# Residue replacements in a nanobody against an XRE family regulator

The target was an XRE family transcriptional regulator from Streptomycetaceae.

Target sequence: MEDLPESVDRHILDHRIILALKAIMDASGCTLHEAIDVFGVRYEQLRRDRPDDFQVSREEYGRNVYT

Starting nanobody, numbered sequentially along the chain: EVQLVESGGGLVQPGGSLRLSCAASGRTSSIIVMAWYRQAPGKGRELVAGIFKDGDTLYADSVKGRFTISRDNAKNTLYLQMNSLRPEDTAVYYCAAITLTYDPASGGRPVPTYYWGQGTLVTVSS

Co-folded model of the target and the binder:
């Protein structure tokens, strides 16, 4: 939990997937594959714990359209 | 449903250069990363270089300064320019595309999908 900077959560909440992955890799020195796994786990935690902080629905978030 | 076709592999002497190409088709708008991986005999597949949808790049330490990844968005084609080739660069090189998509069965958790080309052999030998 202490291994992820707060910026990762902000990126996830704001639908900035690429920035979240880069922040995870920078903080952990992990591979891209590992960063995708970390992203998925943290995404579910945030949907559970901070649902009102997300900018888009679960459906819109996973729809392959990113800005 | 992304299709990837690699080309450009071959035999080259140490110090030589090759340029790999990867043509992507299908639902390319869902791709978050395109990348080149390689697999040497008896080893696992390893990331060589990647390019994010926003244009940022990343490289394995072993290839920094020698390899350049790039993308032609109009052609949906990924390139890897390989310079100063060494025998340890010998491998099958794979183009990969990674998508994150909605999965209603998991409650909407984004799910990664990896698409792979068939691979192109690069041999660096005297």
């Amino acid at each position: 939990m202490e291994d992820l900077p707060e910026s990762v959560d902000r990126h996830i909440l704001d639908h900035r997937i690429i920035l979240a992955l880069k922040a995870i890799m920078d903080a952990s020195g992990c591979t891209l594959h590992e960063a995708i796994d970390v992203f998925g786990v943290r995404y579910e935690q945030l949907r559970r714990d901070r649902p009102d902080d997300f900018q888009v629905s679960r459906e819109e978030y996973g729809r392959n359209v990113y800005t | 449903e992304v299709q990837l076709v690699e080309s450009g592999g071959g035999l080259v002497q140490p110090g030589g250069s090759l340029r790999l190409s990867c043509a992507a088709s299908g639902r390319t708008s869902s791709i978050i990363v395109m990348a080149w991986y390689r697999q040497a005999p008896g080893k696992g597949r390893e990331l060589v270089a990647g390019i994010f949808k926003d244009g940022d790049t990343l490289y394995a330490d072993s290839v920094k300064g020698r390899f350049t990844i790039s993308r032609d968005n109009a052609k949906n084609t990924l390139y890897l320019q390989m310079n100063s080739l060494r025998p340890e660069d010998t491998a099958v090189y794979y183009c990969a595309a990674i998508t994150l998509t909605y999965d209603p069965a998991s409650g909407g958790r984004p799910v990664p999908t990896y698409y792979w080309g068939q691979g192109t052999l690069v041999t660096v030998s005297s």

All structures and binding changes were computed predictions rather than measurements.

## Y to K at position 102, G to Q at 107

In the binder's CDR3, Y102 lay against target R58, E59 and G62, while G107 grazed R58. The double mutant was predicted to bind less avidly than the running best, the starting nanobody. It had no reliable pose, so contacts could not explain the loss.

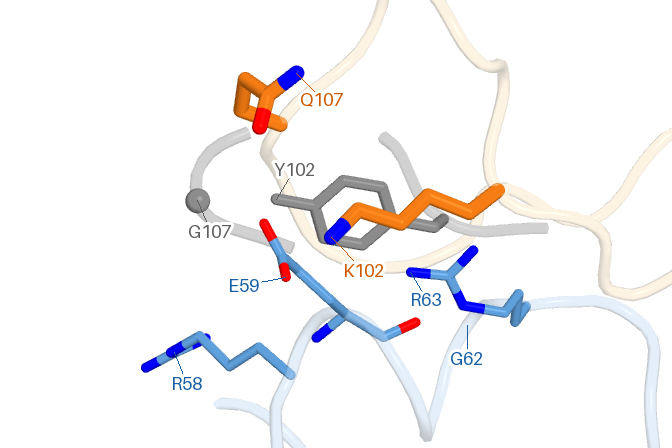
Y to K at 102 and G to Q at 107, overlaid on the earlier pose, with old side chains gray, new ones orange and target R58, E59, G62 and R63 blue. In every panel, a dashed line is a polar contact in that particular model; some don't hold up in repeat predictions, and the text doesn't count them.

## P to A at positions 110 and 112

CDR3's P110 touched target F39, Y43 and Y61, and P112 touched target I36. The prediction was affinity-neutral, and both prolines stayed. A110 kept only target Y43 and A112 skimmed I36, but new hydrogen bonds, from binder S29 to target V65 and binder Y37 to target H33, may have compensated.

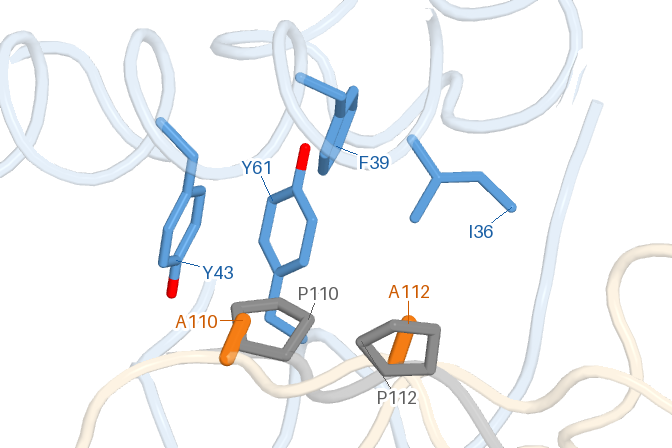
P to A at 110 and 112, with target I36, F39, Y43 and Y61.

## I to Y at position 31, T to Y at 101, Y to F at 102

CDR1's I31 had no lasting contact. In CDR3, T101 grazed target G62, and Y102 touched target R58, E59 and G62. This design was a stronger predicted hit and became the running best.

Y31 stayed unengaged and Y101 brushed target Y66, while F102 settled among target I17, F39, Y43, Y61, G62 and V65. Losing the hydroxyl plausibly let the ring enter this largely hydrophobic pocket, although no replacement was tested alone.

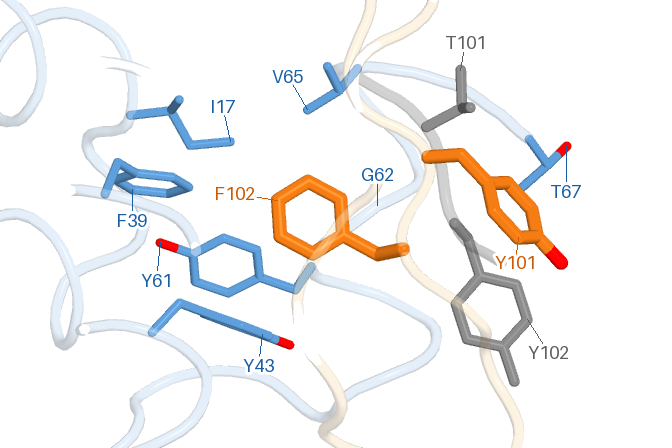
Y to F at 102 and T to Y at 101, with target I17, F39, Y43, Y61, G62 and V65.

## V to P at position 33

V33 in CDR1 rested on target L32. With proline there, modelled target engagement fell far below the running best. No dependable pose emerged, but proline restricts the backbone and removes its amide hydrogen, which may have distorted the base of the loop.

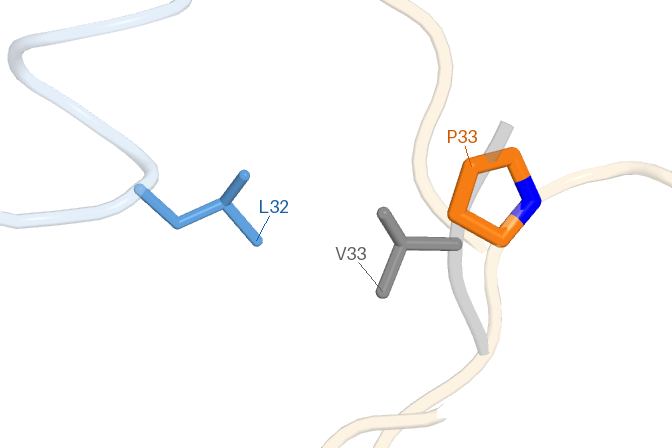
V to P at 33, overlaid on the earlier pose beside target L32.

## L to I at position 100

CDR3's L100 contacted target F39. Checked in silico, isoleucine looked like an upgrade, and it was carried forward. I100 reached both I36 and F39 on the target, so branching nearer the backbone probably suited that helix face. Binder F52, K53 and P110 also gained contacts with target M25, Y66 and E44, respectively.

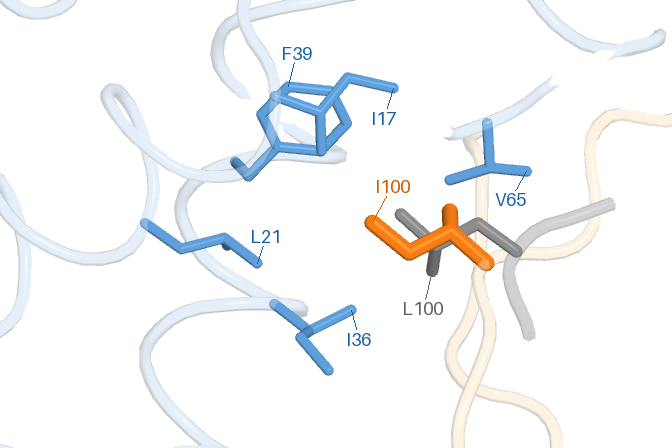
L to I at 100, with target I17, L21, I36, F39 and V65.

## S to Y at position 30

S30 in CDR1 had no consistent target partner. The tyrosine mutant was expected to bind much as the running best did, and was not kept. Y30 only brushed target Y66, probably burying too little surface to matter.

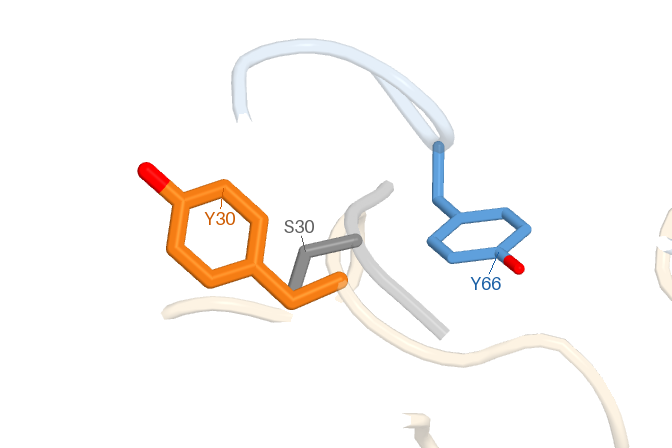
S to Y at 30, with target Y66.

## P to K at position 110

CDR3's P110 sat against G40, Y43 and E44 on a target helix. Lysine was predicted to be strongly affinity-reducing. K110 found no stable contact, and binder F52, K53 and F102 lost target M25, Y66 and I17, respectively. Since alanine had been tolerated, this site probably needed compactness more than proline itself.

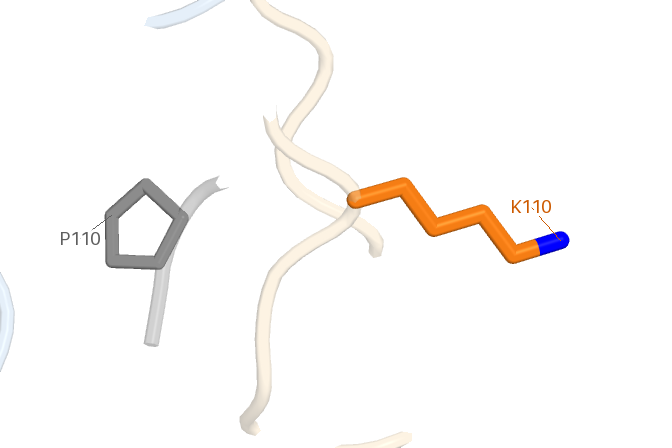
P to K at 110, with the old binder overlaid on the new pose and no target residue close enough to draw.

## F to D at position 102

CDR3's F102 filled the pocket of target I17, F39, Y43, Y61 and G62. The aspartate design was a weaker predicted hit than the running best. D102 held no lasting contact, and binder R109 left target G40 and V41. A short, charged side chain presumably could neither fill the pocket nor shed its water cheaply.

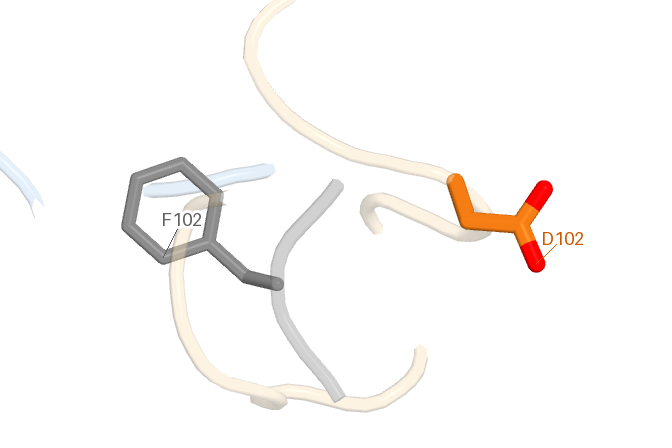
F to D at 102, with the old binder overlaid on the new pose and no target residue within drawing range.

## S to W at position 30, P to Y at 112, Y to I at 114

CDR1's S30 was unengaged. In CDR3, P112 touched target H33 and I36, and Y114 leaned on and hydrogen-bonded to H33. Computed engagement dropped sharply relative to the running best.

W30 found no partner, Y112 kept target I36, and I114 touched target H33 without a hydrogen bond, which binder Y37 now supplied. Binder I100 lost target F39. Bulk at 112 may have displaced the loop, but the effects could not be separated.

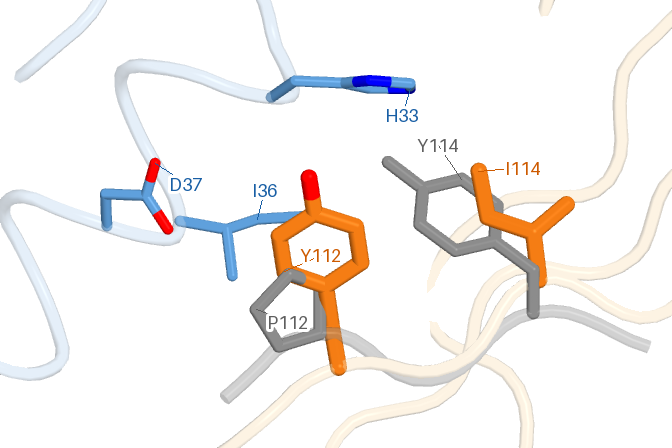
P to Y at 112 and Y to I at 114, with target H33, I36 and D37.

## F to W at position 52, P to K at 110

CDR2's F52 covered target I18, K22, M25 and L32, while CDR3's P110 met target G40, Y43 and E44. In silico, the pair looked like a major downgrade. W52 added target L21 and K110 lay on target I36 and G40, but binder I100 and R109 lost contacts. The lysine had been very damaging alone, so tryptophan could not be judged.

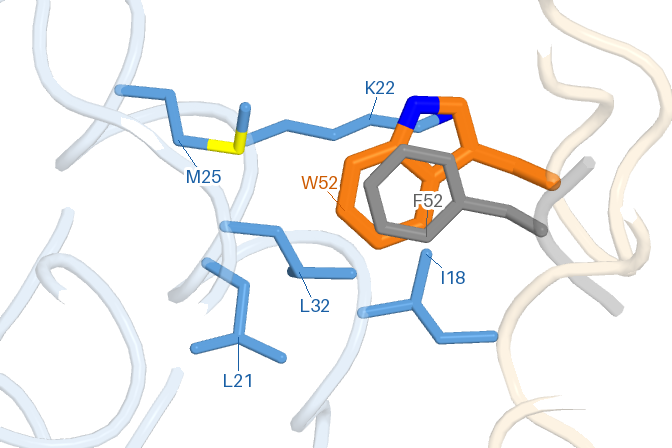
F to W at 52, with target I18, L21, K22, M25 and L32.

## F to E at position 52, I to F at 98

Binder F52 lay across target I18, K22, M25 and L32, and CDR3's I98 grazed target L32 and I36. This mutant was predicted to bind far less avidly than the running best. Its pose was uncertain, leaving charge on a mostly hydrophobic patch and crowding at 98 as possible causes.

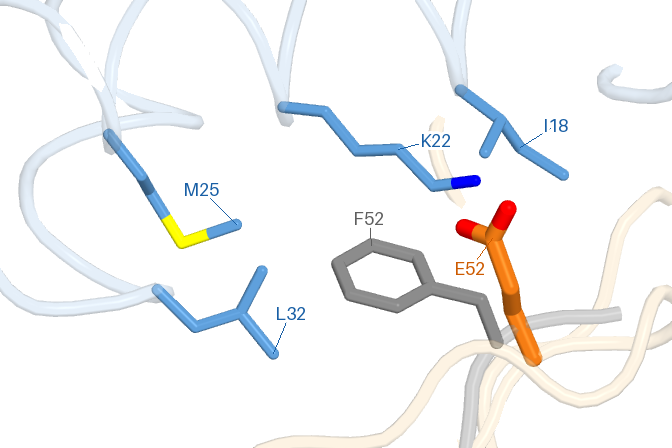
F to E at 52, overlaid on the earlier pose with target I18, K22, M25 and L32.

## T to I at position 28, T to P at 57

Neither CDR1's T28 nor CDR2's T57 touched the target consistently. The pair was predicted to be affinity-enhancing and joined the running best.

I28 and P57 were equally unengaged. Binder T99 gained a hydrogen bond to the target's V65 backbone, while binder F52 and K53 lost target M25 and Y66. An effect on loop shape was possible, but the contacts did not clearly explain the gain.

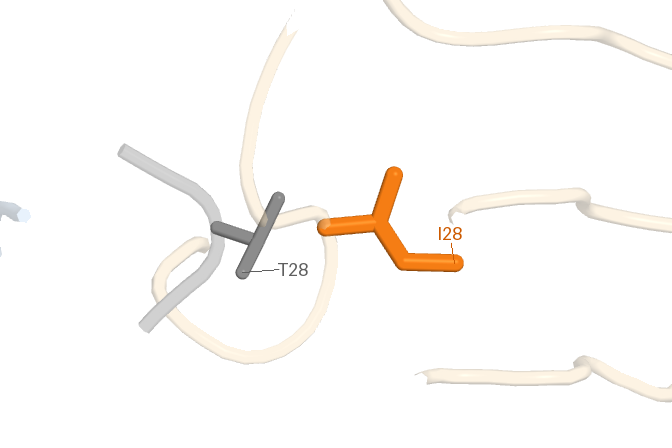
T to I at 28, with no target residue near enough to draw.

## S to L at position 30, F to L at 102, G to H at 108

Binder S30 now grazed target V65 and T67, and CDR3's G108 grazed target E44. F102 occupied its pocket and made a backbone hydrogen bond to target Y66. The design was a much weaker predicted hit than the running best.

L30 was unengaged, H108 still only grazed E44, and L102 retained just target Y61 and G62. Leucine probably underfilled the pocket, though the other replacements may have contributed.

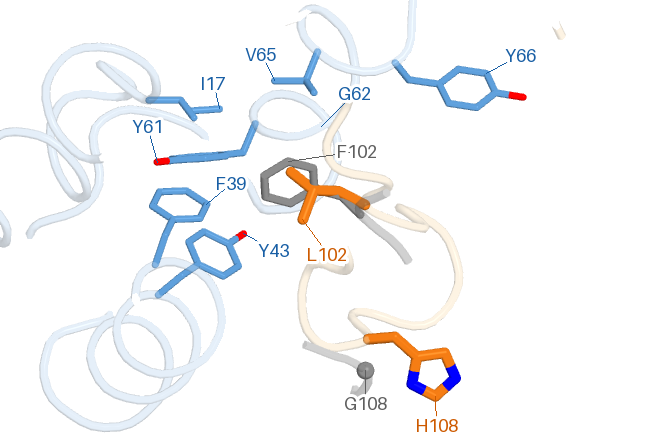
F to L at 102 and G to H at 108, with target I17, F39, Y43, Y61, G62, V65 and Y66.

## I to D at position 100, Y to F at 114

In CDR3, I100 rested on target I36 and F39, and Y114 hydrogen-bonded to target H33. Modelled engagement was greatly reduced relative to the running best, and no trustworthy pose remained. A carboxylate facing hydrophobic residues, the missing hydroxyl at 114, or both could have been responsible.

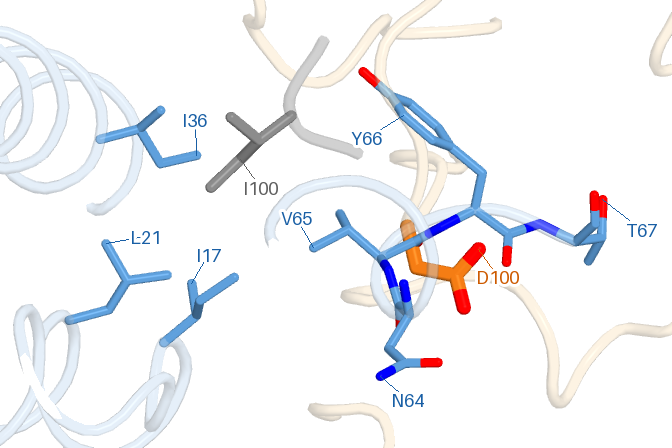
I to D at 100, overlaid on the earlier pose with target I17, L21, I36, V65 and Y66.

## D to S at position 54, D to L at 56, F to W at 102

CDR2's D54 and D56 both formed salt bridges with target K22, while F102 sat in its pocket. Checked computationally, this looked like a large downgrade.

S54 still touched target I18 and L56 touched target K22, but neither could pair charges. W102 lost target Y43, V65 and the hydrogen bond to Y66. Lost salt bridges and an oversized ring were both plausible causes.

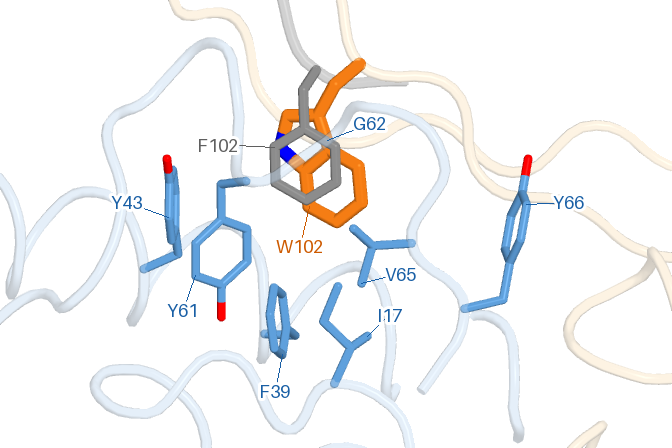
F to W at 102, with target I17, F39, Y43, Y61, G62, V65 and Y66.

## I to L at position 32

The binder's I32, in CDR1, touched target I17. The leucine mutant was expected to bind about as well as the running best, so isoleucine stayed. Leucine met target I18 and L21 instead, apparently an even exchange of hydrophobic contacts.

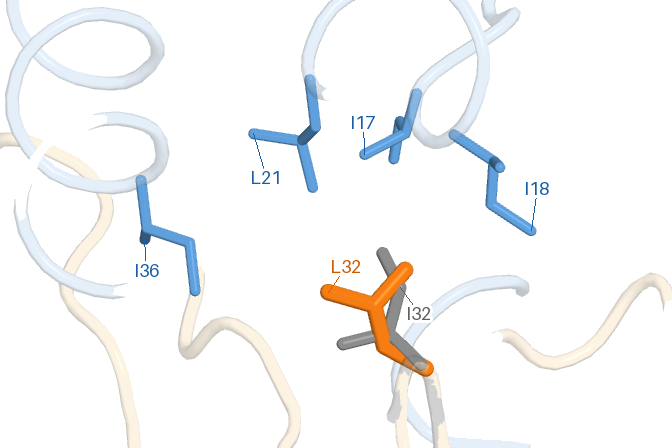
I to L at 32, with target I17, I18, L21 and I36.

## V to Q at position 33, S to A at 106, P to E at 112

CDR1's V33 touched target L32, while CDR3's S106 and P112 touched target R58 and I36, respectively. The prediction was affinity-reducing relative to the running best.

Q33 kept its partner, A106 lost its own, and E112 added a hydrogen bond to target H33. However, the pose shifted, and binder I100 left target I36 and F39. That loss may have outweighed the new bond, with no single replacement clearly responsible.

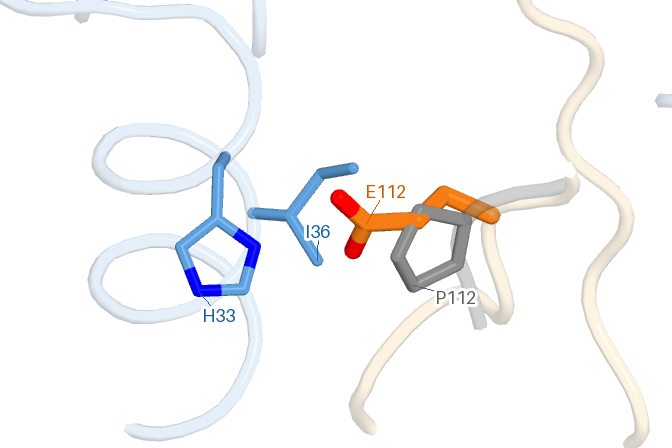
P to E at 112, with target H33 and I36 and the old binder overlaid on the new pose.

## The final design and what the target favored

The best design was predicted to bind far better than the start. It carried T to I at position 28, I to Y at 31, T to P at 57, L to I at 100, T to Y at 101 and Y to F at 102.

Final sequence: EVQLVESGGGLVQPGGSLRLSCAASGRISSYIVMAWYRQAPGKGRELVAGIFKDGDPLYADSVKGRFTISRDNAKNTLYLQMNSLRPEDTAVYYCAAITIYFDPASGGRPVPTYYWGQGTLVTVSS

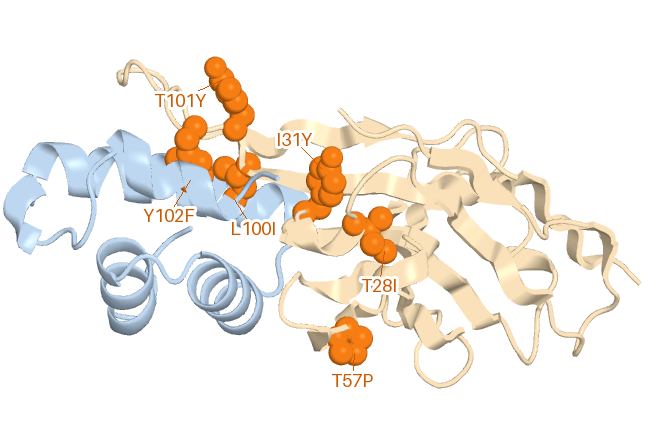
The final complex, with the target pale blue, the binder pale orange and side chains that differ from the start as orange spheres.

The predictions favored a closely fitting hydrophobic CDR3: phenylalanine at 102 in the pocket around target I17, F39, Y43 and Y61, isoleucine at 100 against target I36 and F39, and compact residues at 110 and 112. Around this core, the best design kept V33 on target L32, F52 on target I18 and K22, D54 and D56 paired with target K22, and Y114 hydrogen-bonded to target H33. Of these supporting positions, only 33 was tested alone.

The clearest things to avoid were proline at binder position 33, aspartate at 102 and lysine at 110. Combined replacements also argued, less firmly, against acidic residues at 52 or 100, leucine or tryptophan at 102, bulk at 112, and removing the CDR2 salt bridges.